# A two-helix minibinder against a HutD family protein

The starting design was a 65-residue minibinder directed at a HutD family protein from Burkholderiales.

Target sequence: MKWWIRNLVDCTPQAWSNGGGITCEIAAWPRQGDWQWRVSVARIDRDGPFSDFPGVQRWFAVLEGEGVELVWPNKKALMGGRDTPLLFFGSPPCDARLLAGPTLDFNLMARGLHGKLIRHQHIGIQVPWPAKAHIGVFACTDSSWSIDTETLTLGKYQLAWTISNEPIPWQWLYGEALVFVLCREVTE

Starting binder sequence: KLSKKEIFEVFEQDFEVLMFSFEVELAEVLASGDEEALEENLEEFEEELEEFLKEFEEYVKEHLE

Here is the predicted structure of the unmutated complex.
């Protein structure tokens, strides 16, 4: 099975037009044309709105900092480090309100695909990854897992991703990571 | 050692992945109209769910105390 590896430190930062932060795109699939999923890490430096992404599902998790409150007209969510990822629609855009200084934040966006993003660090519970899925592991600390006889290891803020053909049983060895599983939406 | 809250969060996250995998497979099976495939899908899910619950029970015993 082939894994693609991307490192946050190798990504080109892009400043937001409003000056409120920086985004580094880690990976997107497909690489050309309109992506169906995109992984990025952003630093929020000031309170302000997120960009608008109509038709997109988005997951958000705090990597570093004291936290951020995400605010919509009819709801809000307080997000701190180590909280489970928050799933929301990419439109309408929310406002970010920093609690105390900048945050570094993980973002997964998807359209035409759906799925889950979790924080994984536990050992001894193994839910196989489904067939025909896009699977990504973003290391929050040095992390490692095994599939059959192969062991994969990531350093902090590295992303490994793959596309499965068959269900993949796997075993977590150590570390903490954000793990996503995305499948094509199936119509009847 | 983990708090009750932390243990429940582990359960929720992994269970959501298990259910997601099942829902994706079930949708494909239902679209096929194949009754044998449906029976296999349900039997496989029952086995996977049973294994998940056993693993979670062991996890709780190891980490809650």
């Amino acid at each position: 099975m082939k894994w693609w590896i991307r490192n946050l430190v190798d990504c080109t930062p892009q400043a937001w037009s409003n000056g409120g932060g920086i985004t580094c795109e880690i990976a997107a699939w497909p690489r050309q044309g309109d992506w169906q999923w995109r992984v990025s890490v952003a630093r929020i430096d000031r309170d302000g709105p997120f960009s608008d992404f109509p038709g997109v599902q988005r997951w958000f998790a705090v990597l570093e900092g004291e936290g951020v409150e995400l605010v919509w007209p009819n709801k809000k969510a307080l997000m701190g480090g180590r909280d489970t990822p928050l799933l929301f629609f990419g439109s309408p855009p929310c406002d970010a309100r920093l609690l105390a200084g900048p945050t570094l934040d993980f973002n997964l966006m998807a359209r035409g695909l759906h799925g889950k993003l979790i924080r994984h660090q536990h050992i001894g519970i193994q839910v196989p990854w489904p067939a025909k899925a896009h699977i990504g592991v973003f290391a929050c600390t040095d992390s490692s897992w095994s599939i059959d006889t192969e062991t994969l290891t990531l350093g902090k803020y590295q992303l490994a991703w793959t596309i499965s053909n068959e269900p993949i049983p796997w075993q977590w060895l150590y570390g903490e990571a954000l793990v996503f599983v995305l499948c094509r939406e199936v119509t009847e | 050692k983990l708090s009750k809250k932390e243990i429940f969060e582990v359960f929720e996250q992994d269970f959501e992945v298990l259910m997601f995998s099942f829902e994706v497979e079930l949708a494909e099976v239902l679209a096929s109209g194949d009754e044998e495939a449906l029976e296999e899908n349900l039997e496989e899910f029952e086995e996977e769910l049973e294994e998940f619950l056993k693993e979670f029970e062991e996890y709780v015993k190891e980490h809650l105390e």

The binder's first helix lay across target strands and loops, with binder Phe20 against target His114, Gly115, Lys116, Val181 and Cys183. From the second helix, binder Phe52, Glu55, Phe56 and Tyr59 gathered around target Ile125.

All structures and changes in binding came from a computational model that scored predicted interfaces, and nothing was measured. Each candidate was made from, and ranked against, the best design so far, called the template.

## The first helix around position 20

The first candidate changed serine 21 to valine and alanine 27 to serine, and it ranked lower. The original residues had touched target Pro130 and Val186, respectively. The model could not place the variant reliably, and neither mutation could be blamed alone.

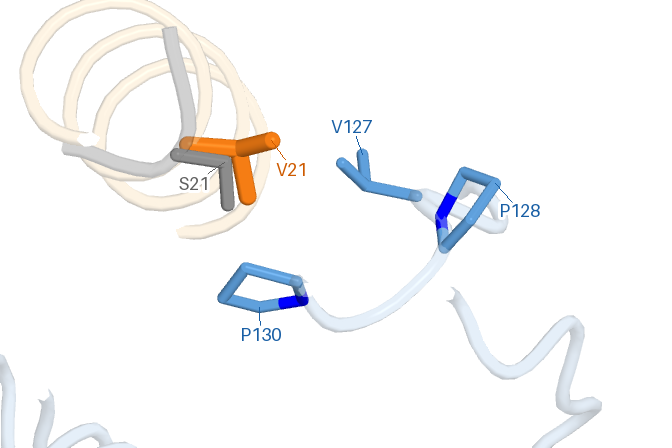
Serine 21 to valine near target Val127, Pro128 and Pro130, with the old side chain gray, the new one orange and target residues blue. These views use one predicted model apiece and draw its polar contacts as dashes; some don't hold up in repeat predictions, and the text doesn't count them.

Mutating phenylalanine 20 to tryptophan sent the ranking far lower. The phenyl ring had fitted between target residues 114 to 116 and the Val181 and Cys183 side chains. No dependable pose emerged, perhaps because the larger indole did not fit there.

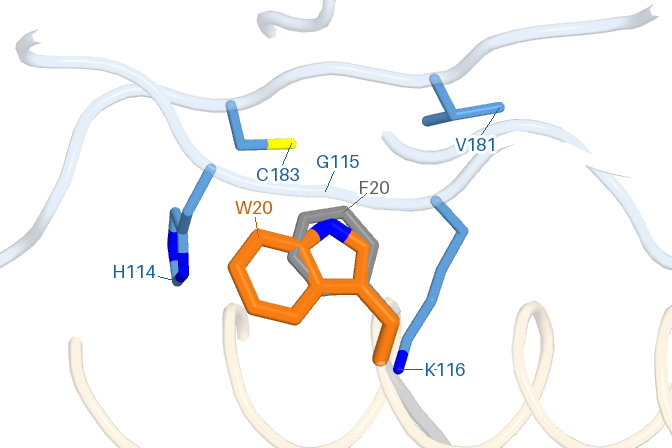
Phenylalanine 20 to tryptophan, overlaid on the template's pose, near target His114, Lys116 and Val181.

## The loop at target Ile123

With tyrosine 59 changed to histidine, the candidate ranked higher and became the template. Tyrosine had leaned on target His122 and Ile125, whereas histidine lay against target Ile123 and hydrogen-bonded to its backbone. Binder Asp14 also traded a hydrogen bond with target His122 for one with the Ile125 backbone. The smaller ring may have let this loop settle more favorably.

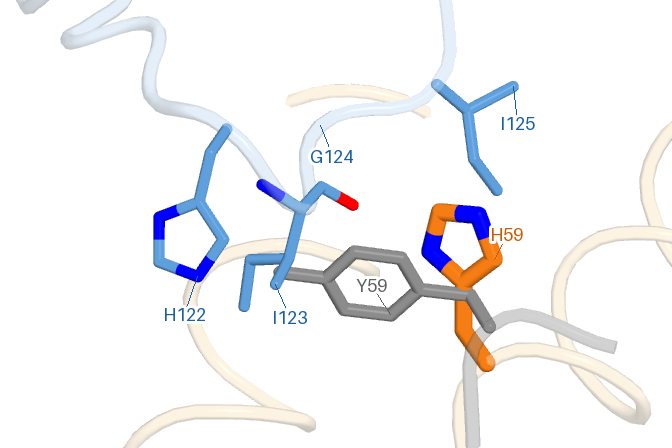
Tyrosine 59 to histidine beside target His122, Ile123, Gly124 and Ile125.

## The strand face and a site away from it

Glutamine 13 to glutamate, paired with valine 24 to isoleucine, ranked much lower. Glutamine had touched target Thr84 and Ile118 and hydrogen-bonded to the Arg119 backbone, while valine met target Cys183. An added charge or added bulk could have been responsible, but the prediction was too uncertain to show new contacts.

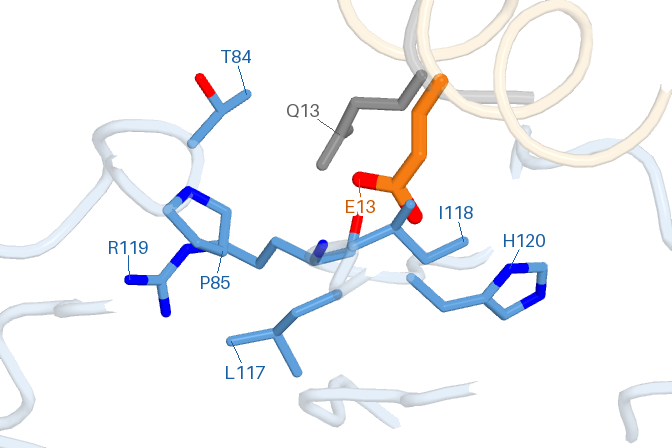
Glutamine 13 to glutamate, overlaid on the template's pose, near target Thr84, Ile118 and Arg119.

Changing glutamate 40 to lysine also ranked far lower. This second-helix residue had no consistent contact with the target, yet reversing its charge left the complex without a reliable pose. The contacts did not explain the result.

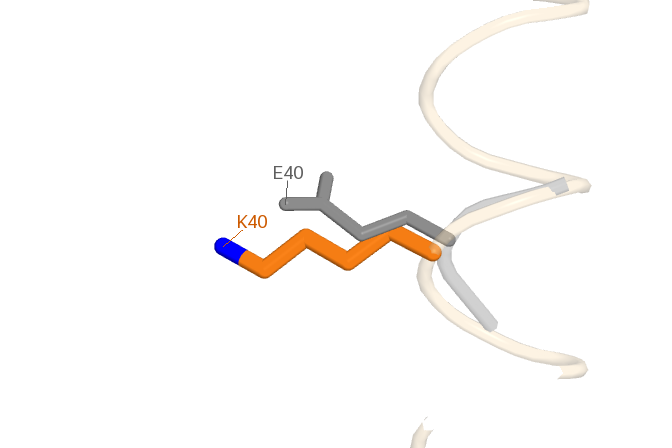
Glutamate 40 to lysine, overlaid on the template's pose, with no target residue near enough to draw.

## Along the target segment from Ile123 to Pro130

A candidate combining serine 21 to leucine with histidine 59 to tyrosine fell far below the template. Leucine still touched target Pro130, and tyrosine kept the hydrogen bond to the target Ile123 backbone, so that bond was not unique to histidine. The binder shifted, however, and its Gln13 left target Thr84 and Ile118. Either mutation could have contributed.

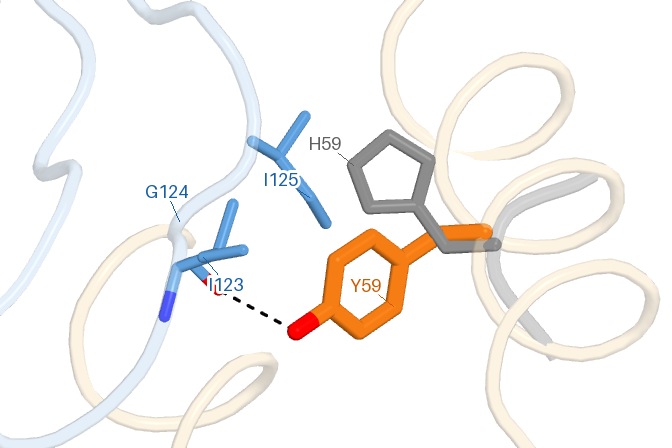
Histidine 59 to tyrosine near target Ile123, Gly124 and Ile125, with the old binder overlaid on the new pose.

Aspartate 14 to glutamine, together with glutamate 55 to lysine, ranked far lower too. The longer glutamine hydrogen-bonded to the backbone of target Val127 instead of Ile125 and lost touch with Gly124. Lysine only grazed target Ile125, where glutamate had rested. The two effects could not be separated.

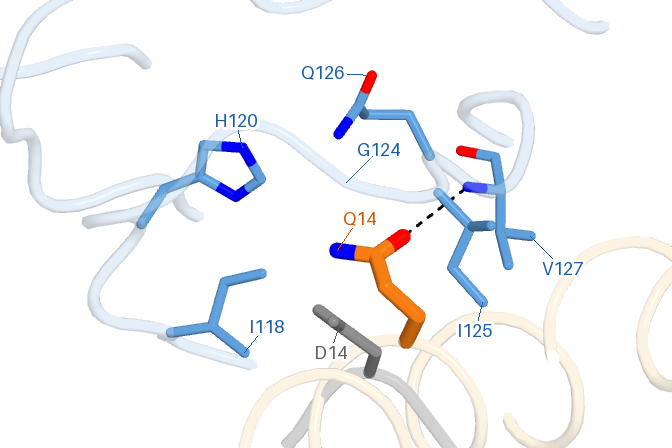
Aspartate 14 to glutamine near target Gly124, Ile125 and Val127.

## Binder positions 20 and 14

Trimming phenylalanine 20 to alanine lowered the ranking sharply and left no trustworthy pose. A methyl group presumably could not span the target surface between His114 and Cys183. With the tryptophan result, this suggested a site that was particular about size.

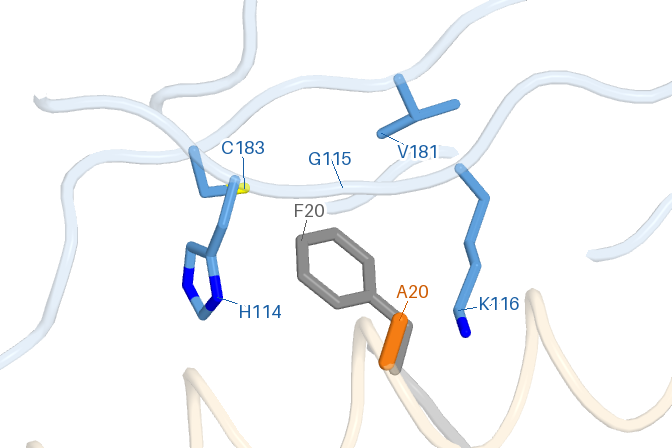
Phenylalanine 20 to alanine, overlaid on the template's pose, near target His114, Lys116 and Cys183.

Aspartate 14 to serine left the ranking about level, and the template was kept. Serine touched target Ile125 without hydrogen-bonding to its backbone, and the binder shifted so that its Leu2 and Glu6 met target His122. The aspartate's bond seemed dispensable, or was offset by the new contacts.

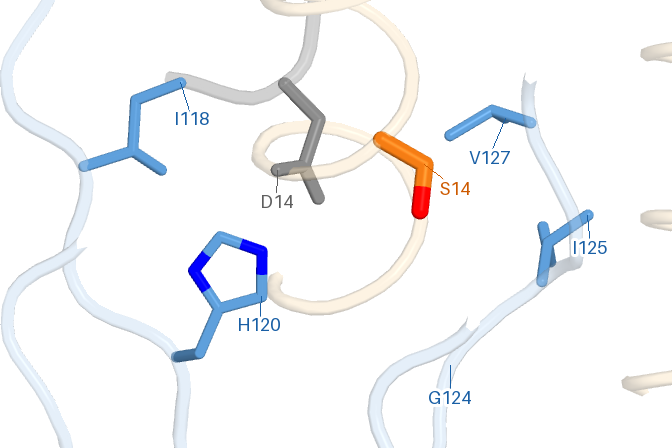
Aspartate 14 to serine near target Gly124, Ile125 and Val127.

## The second helix and the target strands

The next candidate carried glutamate 48 to tryptophan and glutamate 51 to lysine, and it ranked higher. Neither glutamate had engaged the target consistently. Tryptophan now covered target Gln126, Val127, Pro128 and Pro169, while lysine hydrogen-bonded to Gln126. Aromatic rings pack well on prolines, so the enlarged interface plausibly helped, although this comparison could not divide the credit. Both mutations entered the template.

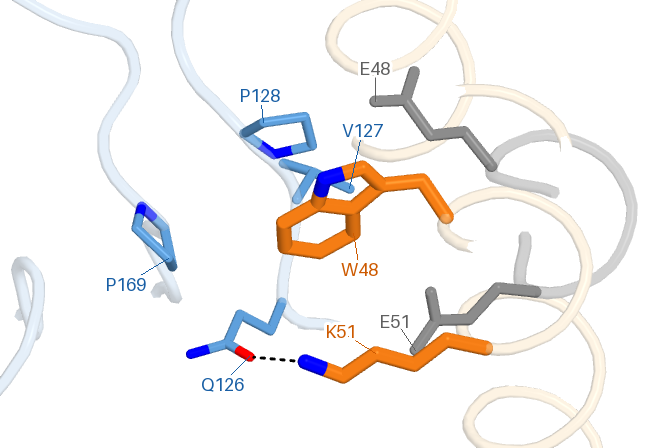
Glutamate 48 to tryptophan and glutamate 51 to lysine beside target Gln126, Val127, Pro128 and Pro169.

Replacing glutamine 13 with tryptophan gave a much lower rank. The indole lay along target Arg119, His120 and Gln121, giving up the contact with Ile118 and the hydrogen bond to the Arg119 backbone. It was probably too bulky to sit where glutamine had.

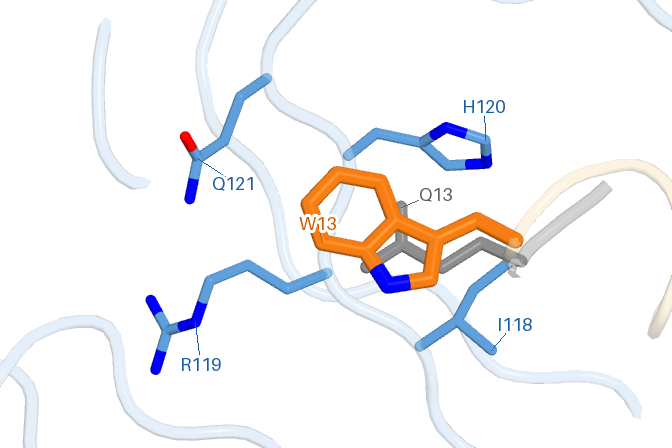
Glutamine 13 to tryptophan near target Ile118, Arg119, His120 and Gln121.

Shortening glutamate 55 to aspartate ranked higher, and the mutation was carried forward. Glutamate had by now only brushed target Ile125 and Gln126, and aspartate brushed Ile125 alone. The charge was unchanged, and such faint contacts offered no clear explanation.

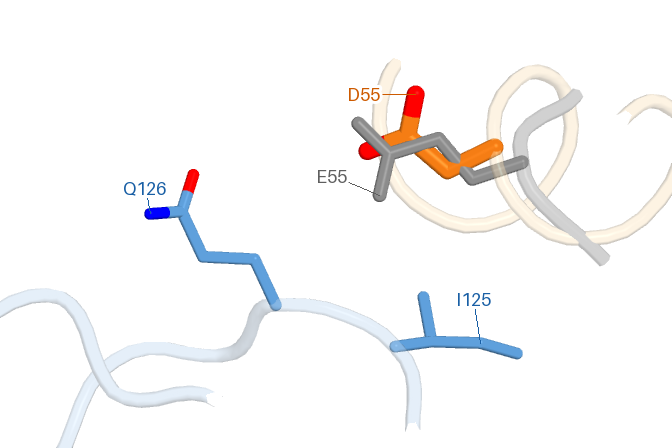
Glutamate 55 to aspartate beside target Ile125 and Gln126.

## Around target Pro128

Leucine 18 to lysine, made with glutamate 25 to isoleucine, ranked far lower. Leucine had rested on target Val127 and Pro128, while glutamate only skimmed target Pro130, Ala131 and Pro167. Placing a charge on a hydrophobic patch was a plausible cause, but the variant had no reliable pose and neither mutation was tested alone.

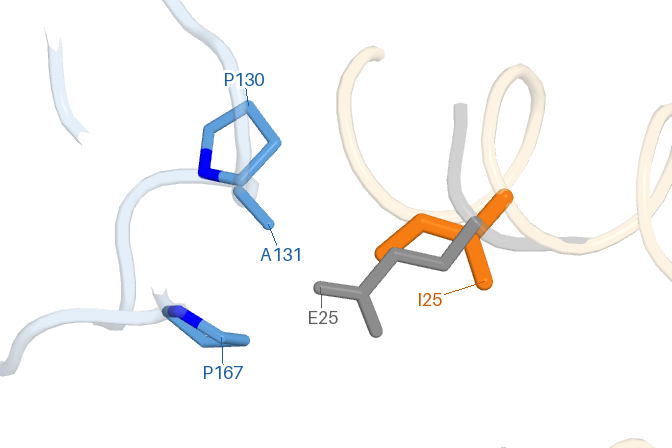
Glutamate 25 to isoleucine, overlaid on the template's pose, near target Pro130, Ala131 and Pro167.

When tryptophan 48 was changed to tyrosine, the candidate ranked lower. Tyrosine kept target Pro128 but lost Gln126, Val127 and Pro169, and contacts along the first helix rearranged. This single mutation suggested that the indole's breadth mattered in its own right.

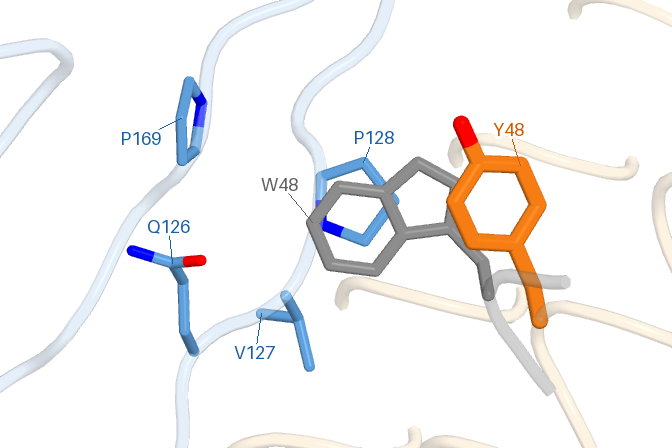
Tryptophan 48 to tyrosine near target Gln126, Val127, Pro128 and Pro169.

## The first helix from Leu2 to Phe20

Valine 10 to tryptophan plus glutamine 13 to tyrosine ranked far below the template. Valine had nestled against target Gly124 and Ile125, and glutamine against target Ile118. Large rings on neighboring helical turns may have crowded the interface, though the model found no convincing arrangement to confirm this.

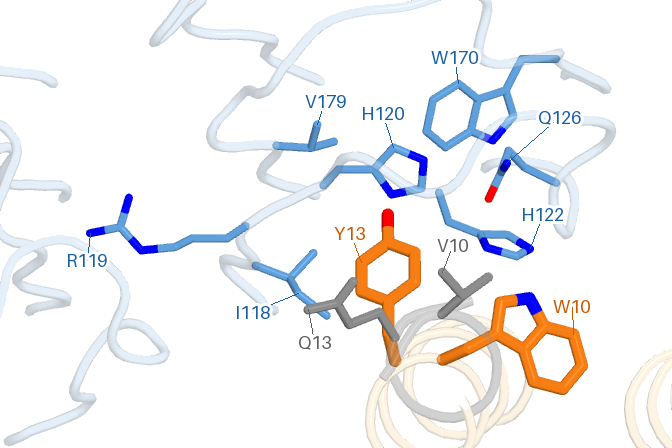
Valine 10 to tryptophan and glutamine 13 to tyrosine, with target residues including Ile118, Arg119 and His122.

Phenylalanine 20 to histidine likewise ranked much lower, with no settled pose. The phenyl ring's contacts by now included target Pro130. Histidine is aromatic but smaller and more polar, so the site appeared to need hydrophobic character as well as a close fit.

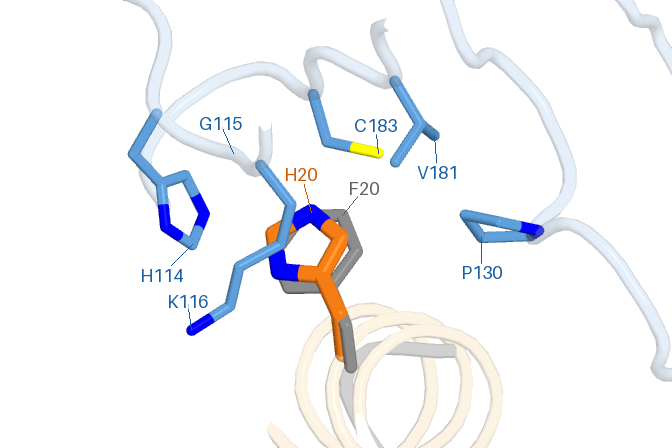
Phenylalanine 20 to histidine, overlaid on the template's pose, near target Lys116, Pro130, Val181 and Cys183.

Glutamine 13 to threonine ranked about the same and was not adopted. Threonine stayed on target Ile118 without the hydrogen bond to the Arg119 backbone. A modest, uncharged side chain therefore seemed to matter more than that bond, which fitted the glutamate, tryptophan and tyrosine results.

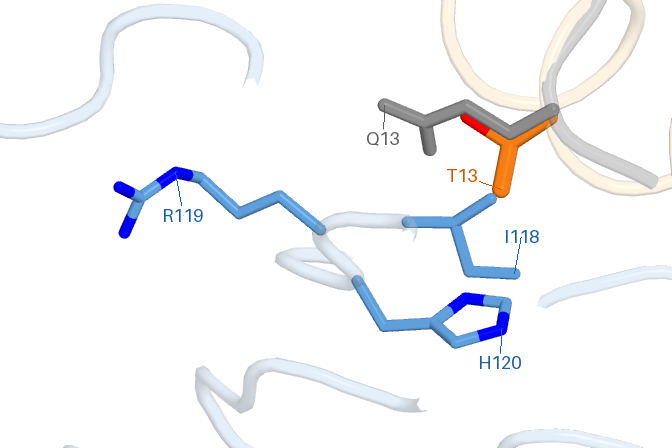
Glutamine 13 to threonine near target Ile118, Arg119 and His120.

Mutating leucine 2 to serine and valine 10 to histidine produced a far lower rank. Serine lost leucine's contact with target His122, and histidine left target Gly124 and Ile125 to hydrogen-bond with Gln121. Binder Glu6 gained a salt bridge to target Arg82, while binder Glu16 lost one to target Lys116. The new polar contacts apparently did not make up for those lost, though neither mutation was isolated.

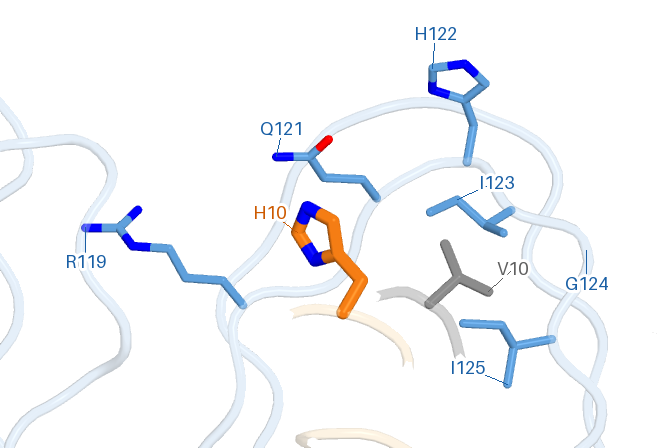
Valine 10 to histidine near target Gln121, Gly124 and Ile125.

## The resulting design and the target's preferences

The best design carried glutamate 48 to tryptophan, glutamate 51 to lysine, glutamate 55 to aspartate and tyrosine 59 to histidine, all on the second helix. It ranked far higher than the start, and its interface was predicted with confidence.

Final binder sequence: KLSKKEIFEVFEQDFEVLMFSFEVELAEVLASGDEEALEENLEEFEEWLEKFLKDFEEHVKEHLE

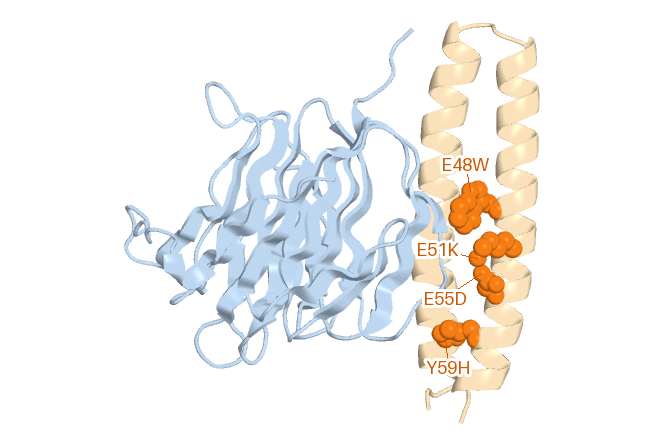
The final complex, with the target pale blue, the binder pale orange and side chains that differ from the start as orange spheres.

The predictions favored a hydrophobic core with polar contacts at its edges. Binder position 20 needed phenylalanine against target residues 114 to 116, Val181 and Cys183, and larger, smaller and more polar replacements all ranked far lower. Position 48 favored tryptophan across target Pro128 and Pro169, with binder Lys51 reaching target Gln126. Binder Val10, Val17, Leu18, Phe52 and Phe56 supplied nonpolar cover for target Ile125 and Val127, although none was tested singly.

At the binder's edges, the model preferred histidine at 59 and aspartate at 55, and it accepted glutamine or threonine at 13 and aspartate or serine at 14. It disfavored tryptophan at 13 and, for unexplained reasons, lysine at 40. Paired mutations gave weaker grounds for avoiding rings at 10, a charge at 13 or 18, and larger hydrophobic side chains in place of Ser21.